# Designing a minibinder for an ATP-dependent RNA helicase

The surface to be covered is a glycine-rich stretch of helix and loop beside a short strand, on an ATP-dependent RNA helicase from Gammaproteobacteria. Because glycine has no side chain, much of the backbone here lies exposed.

The target sequence, possibly a single domain of the protein: MRPARQPLLPLAAEMATLCIDGGKKAKMRPGDILGALTGDIGLDGADIGKINVHPMHVYVAVRQAVAQKACKQLQNGKIKGKSCRVRLLK

The starting minibinder, 89 residues long: SMSLEDQLRFRRLLRRVFAKSGYDDGEVSEDEKRELRKDVLEGIKLLRRAGISERDLRRLLAALERVSDKRTAFRAARRFQRLGRRAAQ

Backbone model:
Amino acid sequence: MRPARQPLLPLAAEMATLCIDGGKKAKMRPGDILGALTGDIGLDGADIGKINVHPMHVYVAVRQAVAQKACKQLQNGKIKGKSCRVRLLK
Amino acid sequence: SMSLEDQLRFRRLLRRVFAKSGYDDGEVSEDEKRELRKDVLEGIKLLRRAGISERDLRRLLAALERVSDKRTAFRAARRFQRLGRRAAQ
């Protein structure tokens, strides 16, 4: 259950999008990304939204407040044992 | 609170638990449910050692037993994470 403030609609533009190079061709699955963000980086699962895996890229929605940390720390970590280029989209 | 060794082990379990979840109604296979249960039970040993109450652990187990799809697995994973964060403080 979210705090009482949360039954009202949250502030607009609270989510940002990360783009991770790799995708299906790199055998990335949504679970690989979600596990890295939570277990490795320590993000609260509540701050992570939809993960869309395309052939060459993965797009991940995250709360704006954690977007810079997520981007920087994913670049410093590994997914499927490999370093990945990660960009924060506008 | 958790020792550093237990925190590192818990983070690996957390990675595996969240990896079997998501935001959609995708199916969780019987093999995935079995692995999820195994990982959460291992985490419970660490949480209990750190002083998490039996009531909270039973609530976590109840959430685990309700897992039927990626979304319900995500809810269980978030509860598991929340207890882990409390245990690490």
């Amino acid at each position: 259950m979210r705090p009482a403030r949360q039954p009202l609609l949250p502030l607009a533009a609270e989510m940002a999008t990360l783009c991770i190079d790799g995708g299906k061709k790199a055998k990335m699955r949504p679970g690989d990304i979600l596990g890295a963000l939570t277990g490795d980086i320590g993000l609260d699962g509540a701050d992570i939204g939809k993960i869309n895996v395309h052939p060459m890229h993965v797009y991940v929605a995250v709360r704006q407040a954690v977007a810079q940390k997520a981007c920087k720390q994913l670049q410093n970590g590994k997914i499927k044992g490999k370093s990945c280029r990660v960009r924060l989209l506008k | 609170s958790m020792s550093l060794e237990d925190q590192l082990r818990f983070r690996r379990l957390l990675r595996r638990v969240f990896a079997k979840s998501g935001y959609d109604d995708g199916e969780v296979s019987e093999d995935e449910k079995r692995e999820l249960r195994k990982d959460v039970l291992e985490g419970i040993k660490l949480l209990r050692r750190a002083g998490i109450s039996e009531r909270d652990l039973r609530r976590l187990l109840a959430a685990l037993e309700r897992v039927s799809d990626k979304r319900t697995a995500f809810r269980a994973a978030r509860r598991f994470q929340r207890l882990g964060r409390r245990a690490a403080q």

The binder's helix 1 lies along the target from Gly31 to Asp40, the following loop reaches target Ile48 and Gly49, and helix 4 covers target Gly42 to Ala46. Every structure and outcome here is predicted, and none is measured. Each trial makes its swaps in the current lead, the best design up to that point.

## Trial 1: F18Y and Y23D

Binder Phe18, in helix 1, rests against target Leu34, Thr38 and Gly45. In the loop, binder Tyr23 contacts target Ile48 and Gly49 and hydrogen-bonds to the Ile48 backbone.

The modelled interface improves, and both swaps are carried forward. Tyr18 keeps the same partners, Asp23 hydrogen-bonds to the backbone of target Ile51, and binder Arg85 gains a salt bridge with target Asp44. A short carboxylate may suit the exposed strand, though this trial alone cannot separate the swaps.

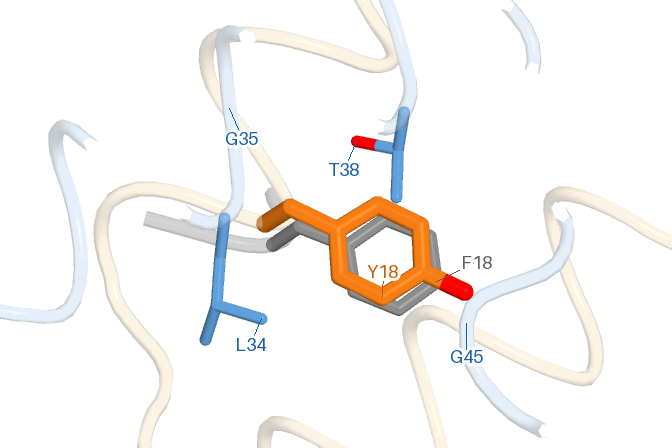
F18Y, with the old side chain in gray, the new one in orange, and target Leu34, Gly35, Thr38 and Gly45 in blue. Only one of the repeated predictions is pictured each time, with dashes for its possible hydrogen bonds; the text goes by what most predictions agree on, which may be fewer bonds.

## Trial 2: D23Y and Q81S

Binder Asp23 holds the backbone of target Ile51. Gln81, in helix 4, hydrogen-bonds to the backbone of target Leu43 and Gly45 and leans on Asp44.

The variant ranks far worse, and the model cannot place it with confidence. Serine is probably too short to make glutamine's bonds, and losing Asp23 may add to the cost.

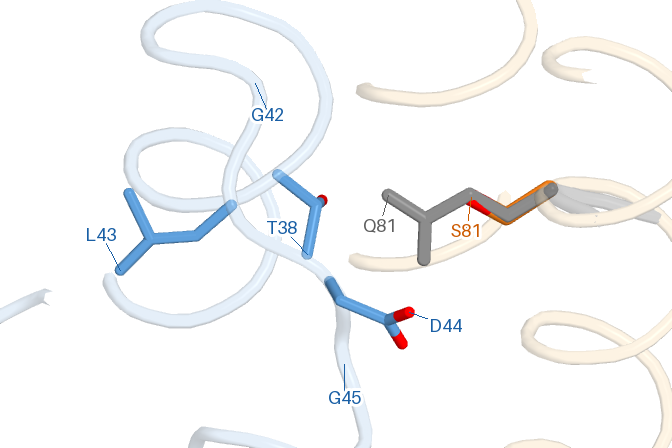
Q81S laid onto the earlier design's pose, near target Leu43, Asp44 and Gly45.

## Trial 3: R11Y

Binder Arg11 reaches from helix 1 to hydrogen-bond with the backbone of target Gly39 and Asp40.

With tyrosine here, the design is far less likely to bind, by the model, and no reliable complex emerges. A rigid ring is plausibly a poor substitute for a flexible side chain that donates hydrogen bonds to backbone carbonyls.

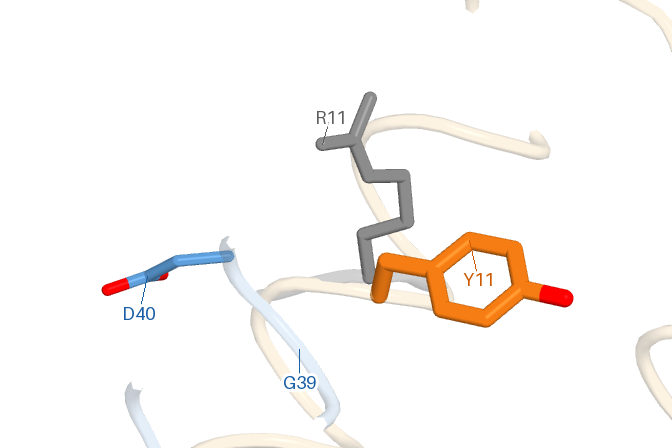
R11Y superimposed on the earlier pose, beside target Gly39 and Asp40.

## Trial 4: Y18F

This swap removes the hydroxyl from binder Tyr18, which lies against target Leu34, Thr38 and Gly45.

The ranking is essentially unchanged, and the current lead keeps tyrosine. Phe18 retains Leu34 and Thr38, while its Gly45 contact and the salt bridge from binder Arg85 to target Asp44 disappear. The hydroxyl therefore seems dispensable, which points to Y23D as the main source of the gain in trial 1.

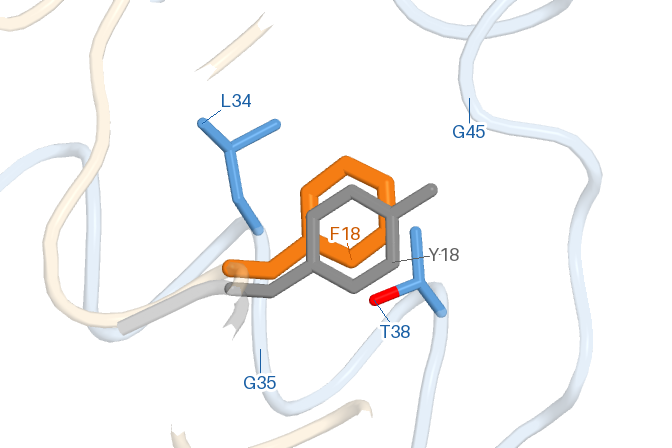
Y18F with target Leu34, Gly35, Thr38 and Gly45.

## Trial 5: A19I and G22D

Binder Ala19, in helix 1, grazes target Gly31, and binder Gly22, in the loop, just reaches target Leu34.

The modelled interface deteriorates sharply. Ile19 settles on Gly31 and Asp22 on target Pro30, but binder Asp23 loses its bond to target Ile51. Replacing a flexible glycine may reshape the loop, or the branched isoleucine may displace it. Added contact does not guarantee a better design.

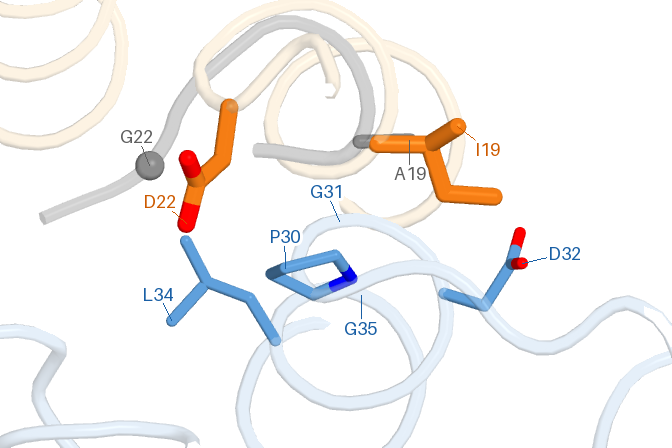
G22D and A19I near target Pro30, Gly31, Asp32 and Leu34.

## Trial 6: R15L and D23Y

Binder Arg15, in helix 1, lies over target Gly35 and forms a salt bridge with Asp40. Binder Asp23 bonds to the backbone of target Ile51.

This variant is expected to be a much weaker binder, and its position on the target is uncertain. Leucine cannot form the salt bridge and tyrosine removes the loop's carboxylate, so either could be responsible.

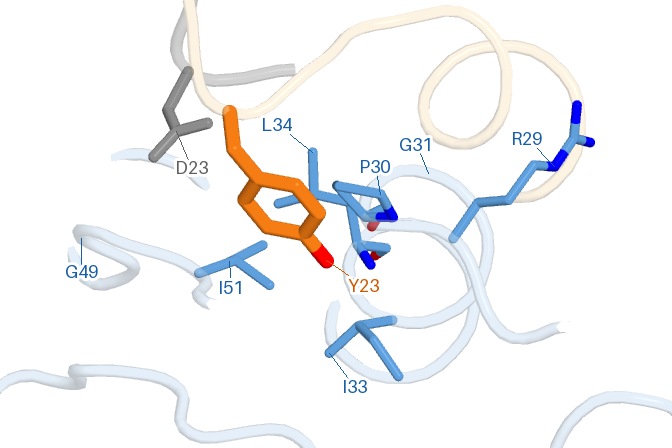
D23Y overlaid on the earlier pose, with target Pro30, Leu34, Gly49 and Ile51.

## Trial 7: R78I and R85F

In the binder's helix 4, Arg78 covers target Gly45 and Ala46. Binder Arg85 hydrogen-bonds to the backbone of target Gly42 and pairs with Asp44.

Together the swaps are computed to be strongly unfavorable, leaving no dependable binding arrangement. Hydrophobic side chains probably fit poorly around an acidic residue and exposed backbone, although their separate effects are unknown.

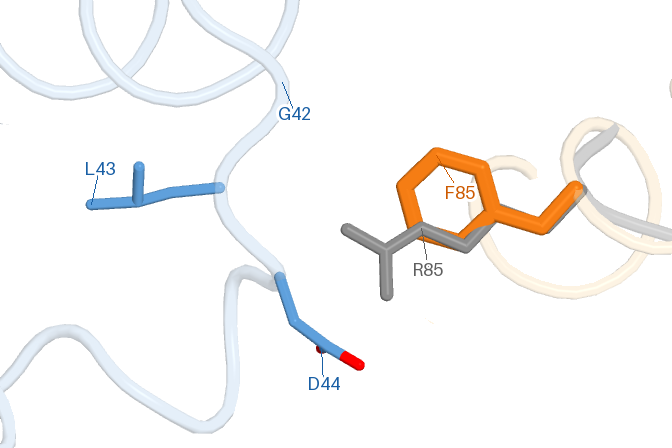
R85F placed on the earlier pose, next to target Gly42, Leu43 and Asp44.

## Trial 8: L8R and A76V

Neither binder Leu8, in helix 1, nor binder Ala76, in helix 4, makes lasting contact with the target.

The design ranks better and becomes the current lead. Arg8 and Val76 also lack steady target partners, so the contacts do not explain the gain. An effect on the binder's own fold or charge is possible.

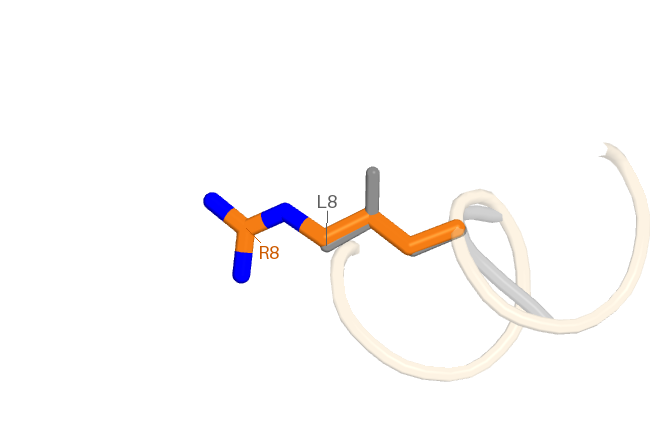
L8R, with no target residue close enough to be drawn.

## Trial 9: Y18N

The ring of binder Tyr18 spans target Leu34, Thr38 and Gly45.

Asparagine makes binding far less likely, by the model, which finds no convincing placement. Since phenylalanine serves about as well as tyrosine, the likely loss is the ring's broad packing surface, which a small polar amide cannot supply.

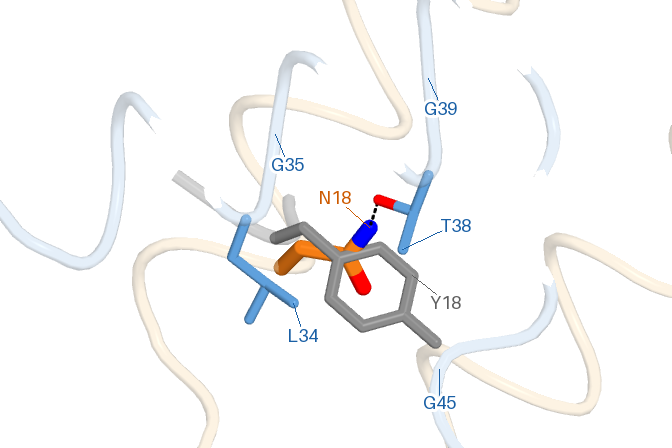
Y18N among target Leu34, Gly35, Thr38, Gly39 and Gly45.

## Trial 10: Q81G and R85M

Binder Gln81 bonds to the backbone of target Leu43 and Gly45, and binder Arg85 to that of Gly42. Both contact target Asp44, the arginine through a salt bridge.

The result ranks far worse and yields no trustworthy complex. Neither replacement can reproduce those side-chain hydrogen bonds, and glycine may also loosen helix 4.

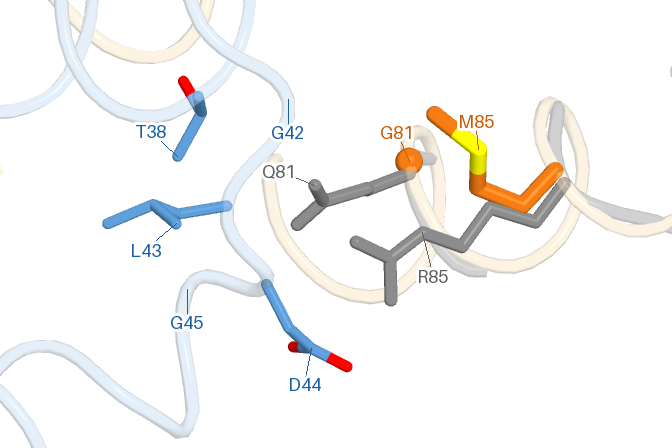
R85M and Q81G laid onto the earlier pose, along target Gly42 to Gly45.

## Trial 11: D23G and F74K

In the current lead, Asp23 bonds to the backbone of target Ile51 and also pairs with target Lys50. Binder Phe74, in helix 4, touches the target's Leu8, Leu34 and Gly45.

The modelled interface deteriorates greatly. Gly23 only brushes target Pro30, while Lys74 hydrogen-bonds to the backbone of target Ile48. Binder Ala19 closes onto target Gly31, but binder Leu14 leaves target Thr38. Target Arg29 loses both its salt bridge with binder Glu32 and its like-charged neighbor, binder Lys70. These scattered changes suggest that the binder shifts when the carboxylate and the ring go together.

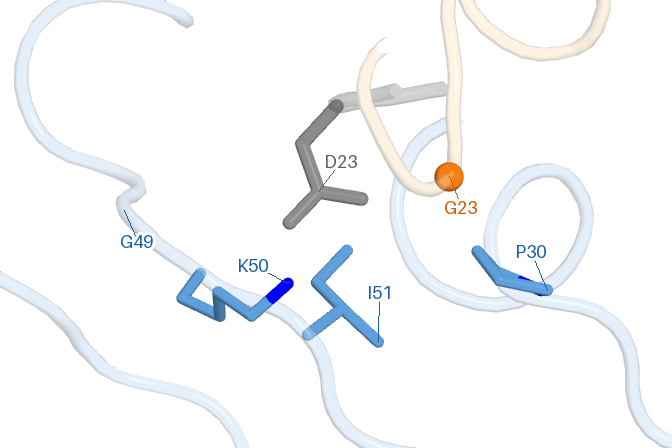
D23G with target Pro30, Gly49, Lys50 and Ile51.

## Trial 12: Y18H and A19T

Binder Tyr18 sits on target Leu34, Thr38 and Gly45, while its neighbor Ala19 skims target Arg29, Gly31 and Gly35.

A much weaker binder is expected, with no well-defined position on the target. Histidine is aromatic but smaller and more polar than phenylalanine or tyrosine, so it may cover Leu34 poorly. Threonine, a weaker helix former than alanine, could contribute too.

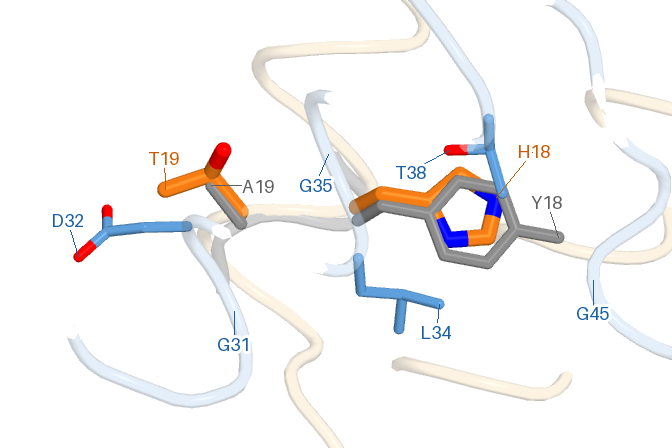
Y18H and A19T facing target Gly31, Leu34, Gly35 and Thr38.

## Trial 13: R11L and R86K

Binder Arg11 now makes only glancing contact with target Gly39, and binder Arg86, in helix 4, has no regular target partner.

The pair is computed to be highly unfavorable, and the docking becomes uncertain. Such light contacts do not explain so large a drop. R86K is conservative and trial 3 also removes Arg11, so R11L is the likelier cause, perhaps through lost positive charge near target Asp40.

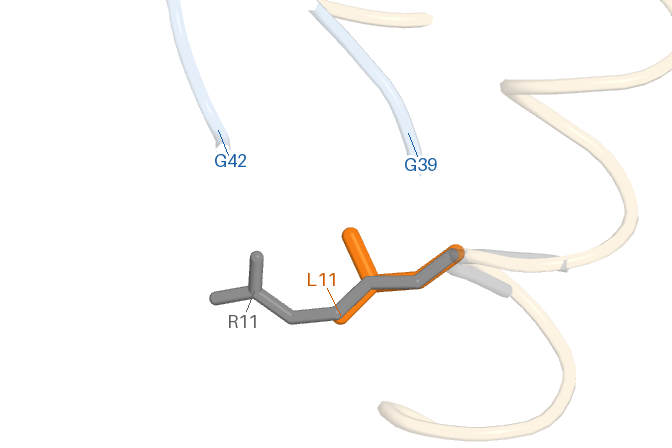
R11L superimposed on the earlier pose, near target Gly39 and Gly42.

## Trial 14: L14H and Y18N

Binder Leu14 presses against target Thr38 and Gly39. One helical turn along, binder Tyr18 covers target Leu34, Thr38 and Gly45.

The variant ranks far worse and cannot be placed reliably. Y18N does comparable harm alone, so the trial says little about histidine at position 14.

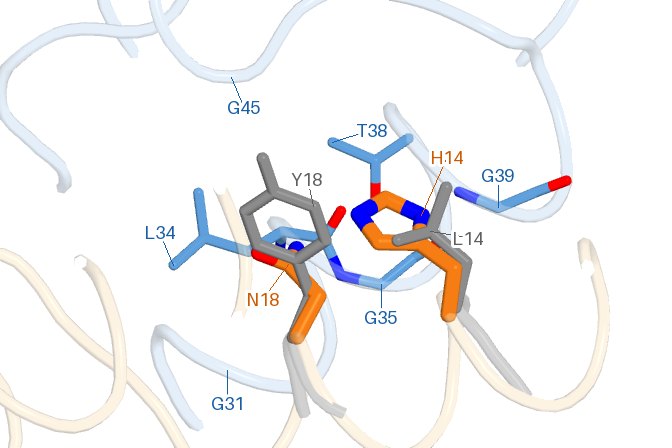
Y18N and L14H overlaid on the earlier pose, with target Leu34, Thr38, Gly39 and Gly45.

## Trial 15: R15L and R85E

Binder Arg15 covers target Gly35 and pairs with target Asp40. Binder Arg85 pairs with target Asp44 and bonds to the Gly42 backbone.

By the model, this design is far less likely to bind, and no clear complex forms. Neither new residue can make those salt bridges, and Glu85 may repel Asp44. The share of each swap is unresolved.

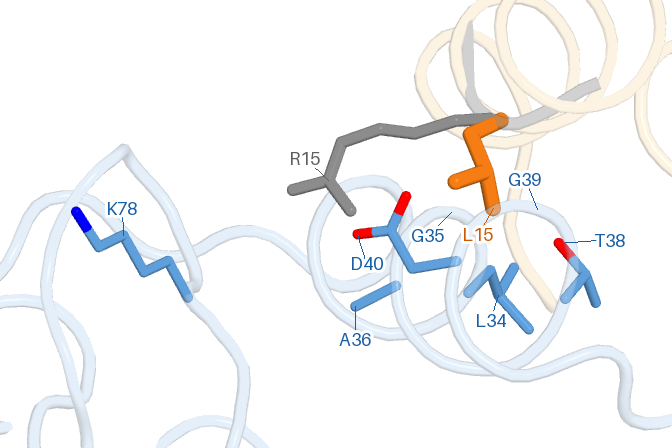
R15L placed on the earlier pose, beside target Gly35, Ala36, Gly39 and Asp40.

## Trial 16: R11L and R15L

Binder Arg11 lightly touches target Gly39, and binder Arg15 stretches across target Gly35 to its salt bridge with Asp40.

The double swap is computed to be very unfavorable, with the binder's position left in doubt. Leucine suits helices, so the problem is more plausibly lost charge and hydrogen bonding. R15L is never tried alone, which leaves its own cost uncertain.

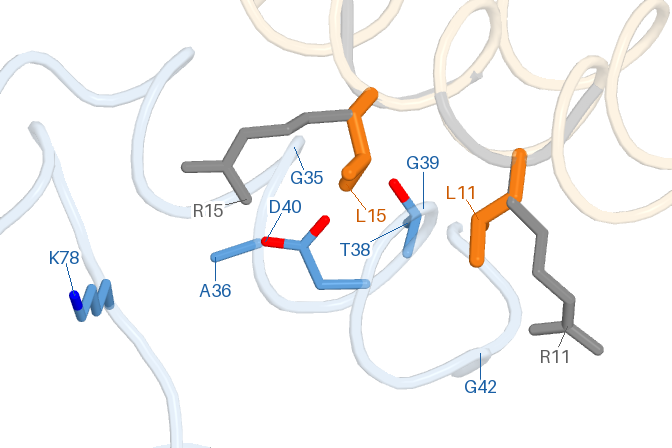
R15L and R11L laid onto the earlier pose, over target Gly35, Gly39 and Asp40.

## Trial 17: A19Q

The methyl group of binder Ala19 only just reaches target Arg29, Gly31 and Gly35.

The modelled interface improves, and the swap is kept. Gln19 rests on Gly31 and hydrogen-bonds to target Asp32, while binder Ser21 gains a backbone-to-backbone hydrogen bond with Gly31. Glutamine's length and polar tip probably let it reach Asp32 without crowding the helix. Isoleucine and threonine branch close to the backbone and may fit less well, though each is tested only alongside another swap.

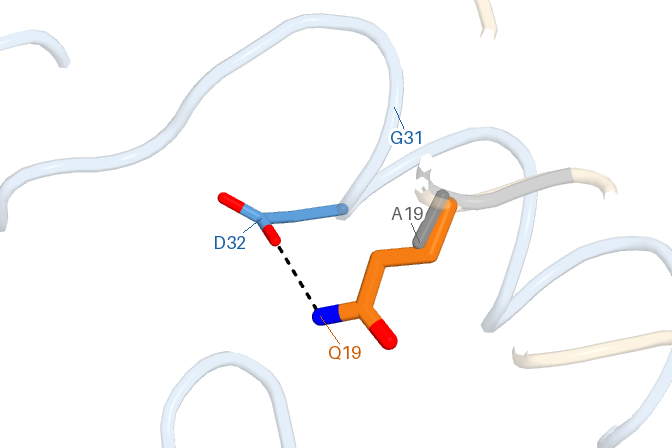
A19Q with target Gly31 and Asp32.

## The final design: L8R, F18Y, A19Q, Y23D and A76V

The design from trial 17 is the best overall and ranks far better than the start, with a confidently predicted interface.

Its sequence: SMSLEDQRRFRRLLRRVYQKSGDDDGEVSEDEKRELRKDVLEGIKLLRRAGISERDLRRLLAALERVSDKRTAFRVARRFQRLGRRAAQ

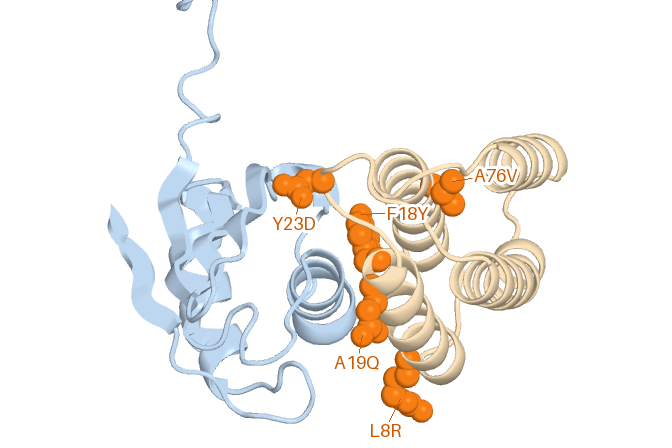
The whole final complex, with the target pale blue, the binder pale orange, and side chains that differ from the start as orange spheres.

## What this target wants from a binder

The predictions favor a hydrophobic center ringed by polar groups. Binder position 18 calls for a large ring, tyrosine or phenylalanine, over target Leu34 and Thr38. Binder Leu14 and Phe74 pack alongside it, though neither is tested alone.

Around that center, the favored side chains bond to exposed backbone: binder Asp23 to target Ile51, Gln81 to target Leu43 and Gly45, and Arg85 to target Gly42. The target's acidic Asp32, Asp40 and Asp44 are met by binder Gln19, Arg15 and Arg85, respectively. Arginine is also favored at binder position 11 despite its light contact, while the support for binder Arg15, Arg78, Gln81 and Arg85 comes from paired swaps.

The predictions argue against a small polar residue at position 18, hydrophobic or acidic replacements for the interface arginines, shortening Gln81, and changes that pull Asp23 from the target strand.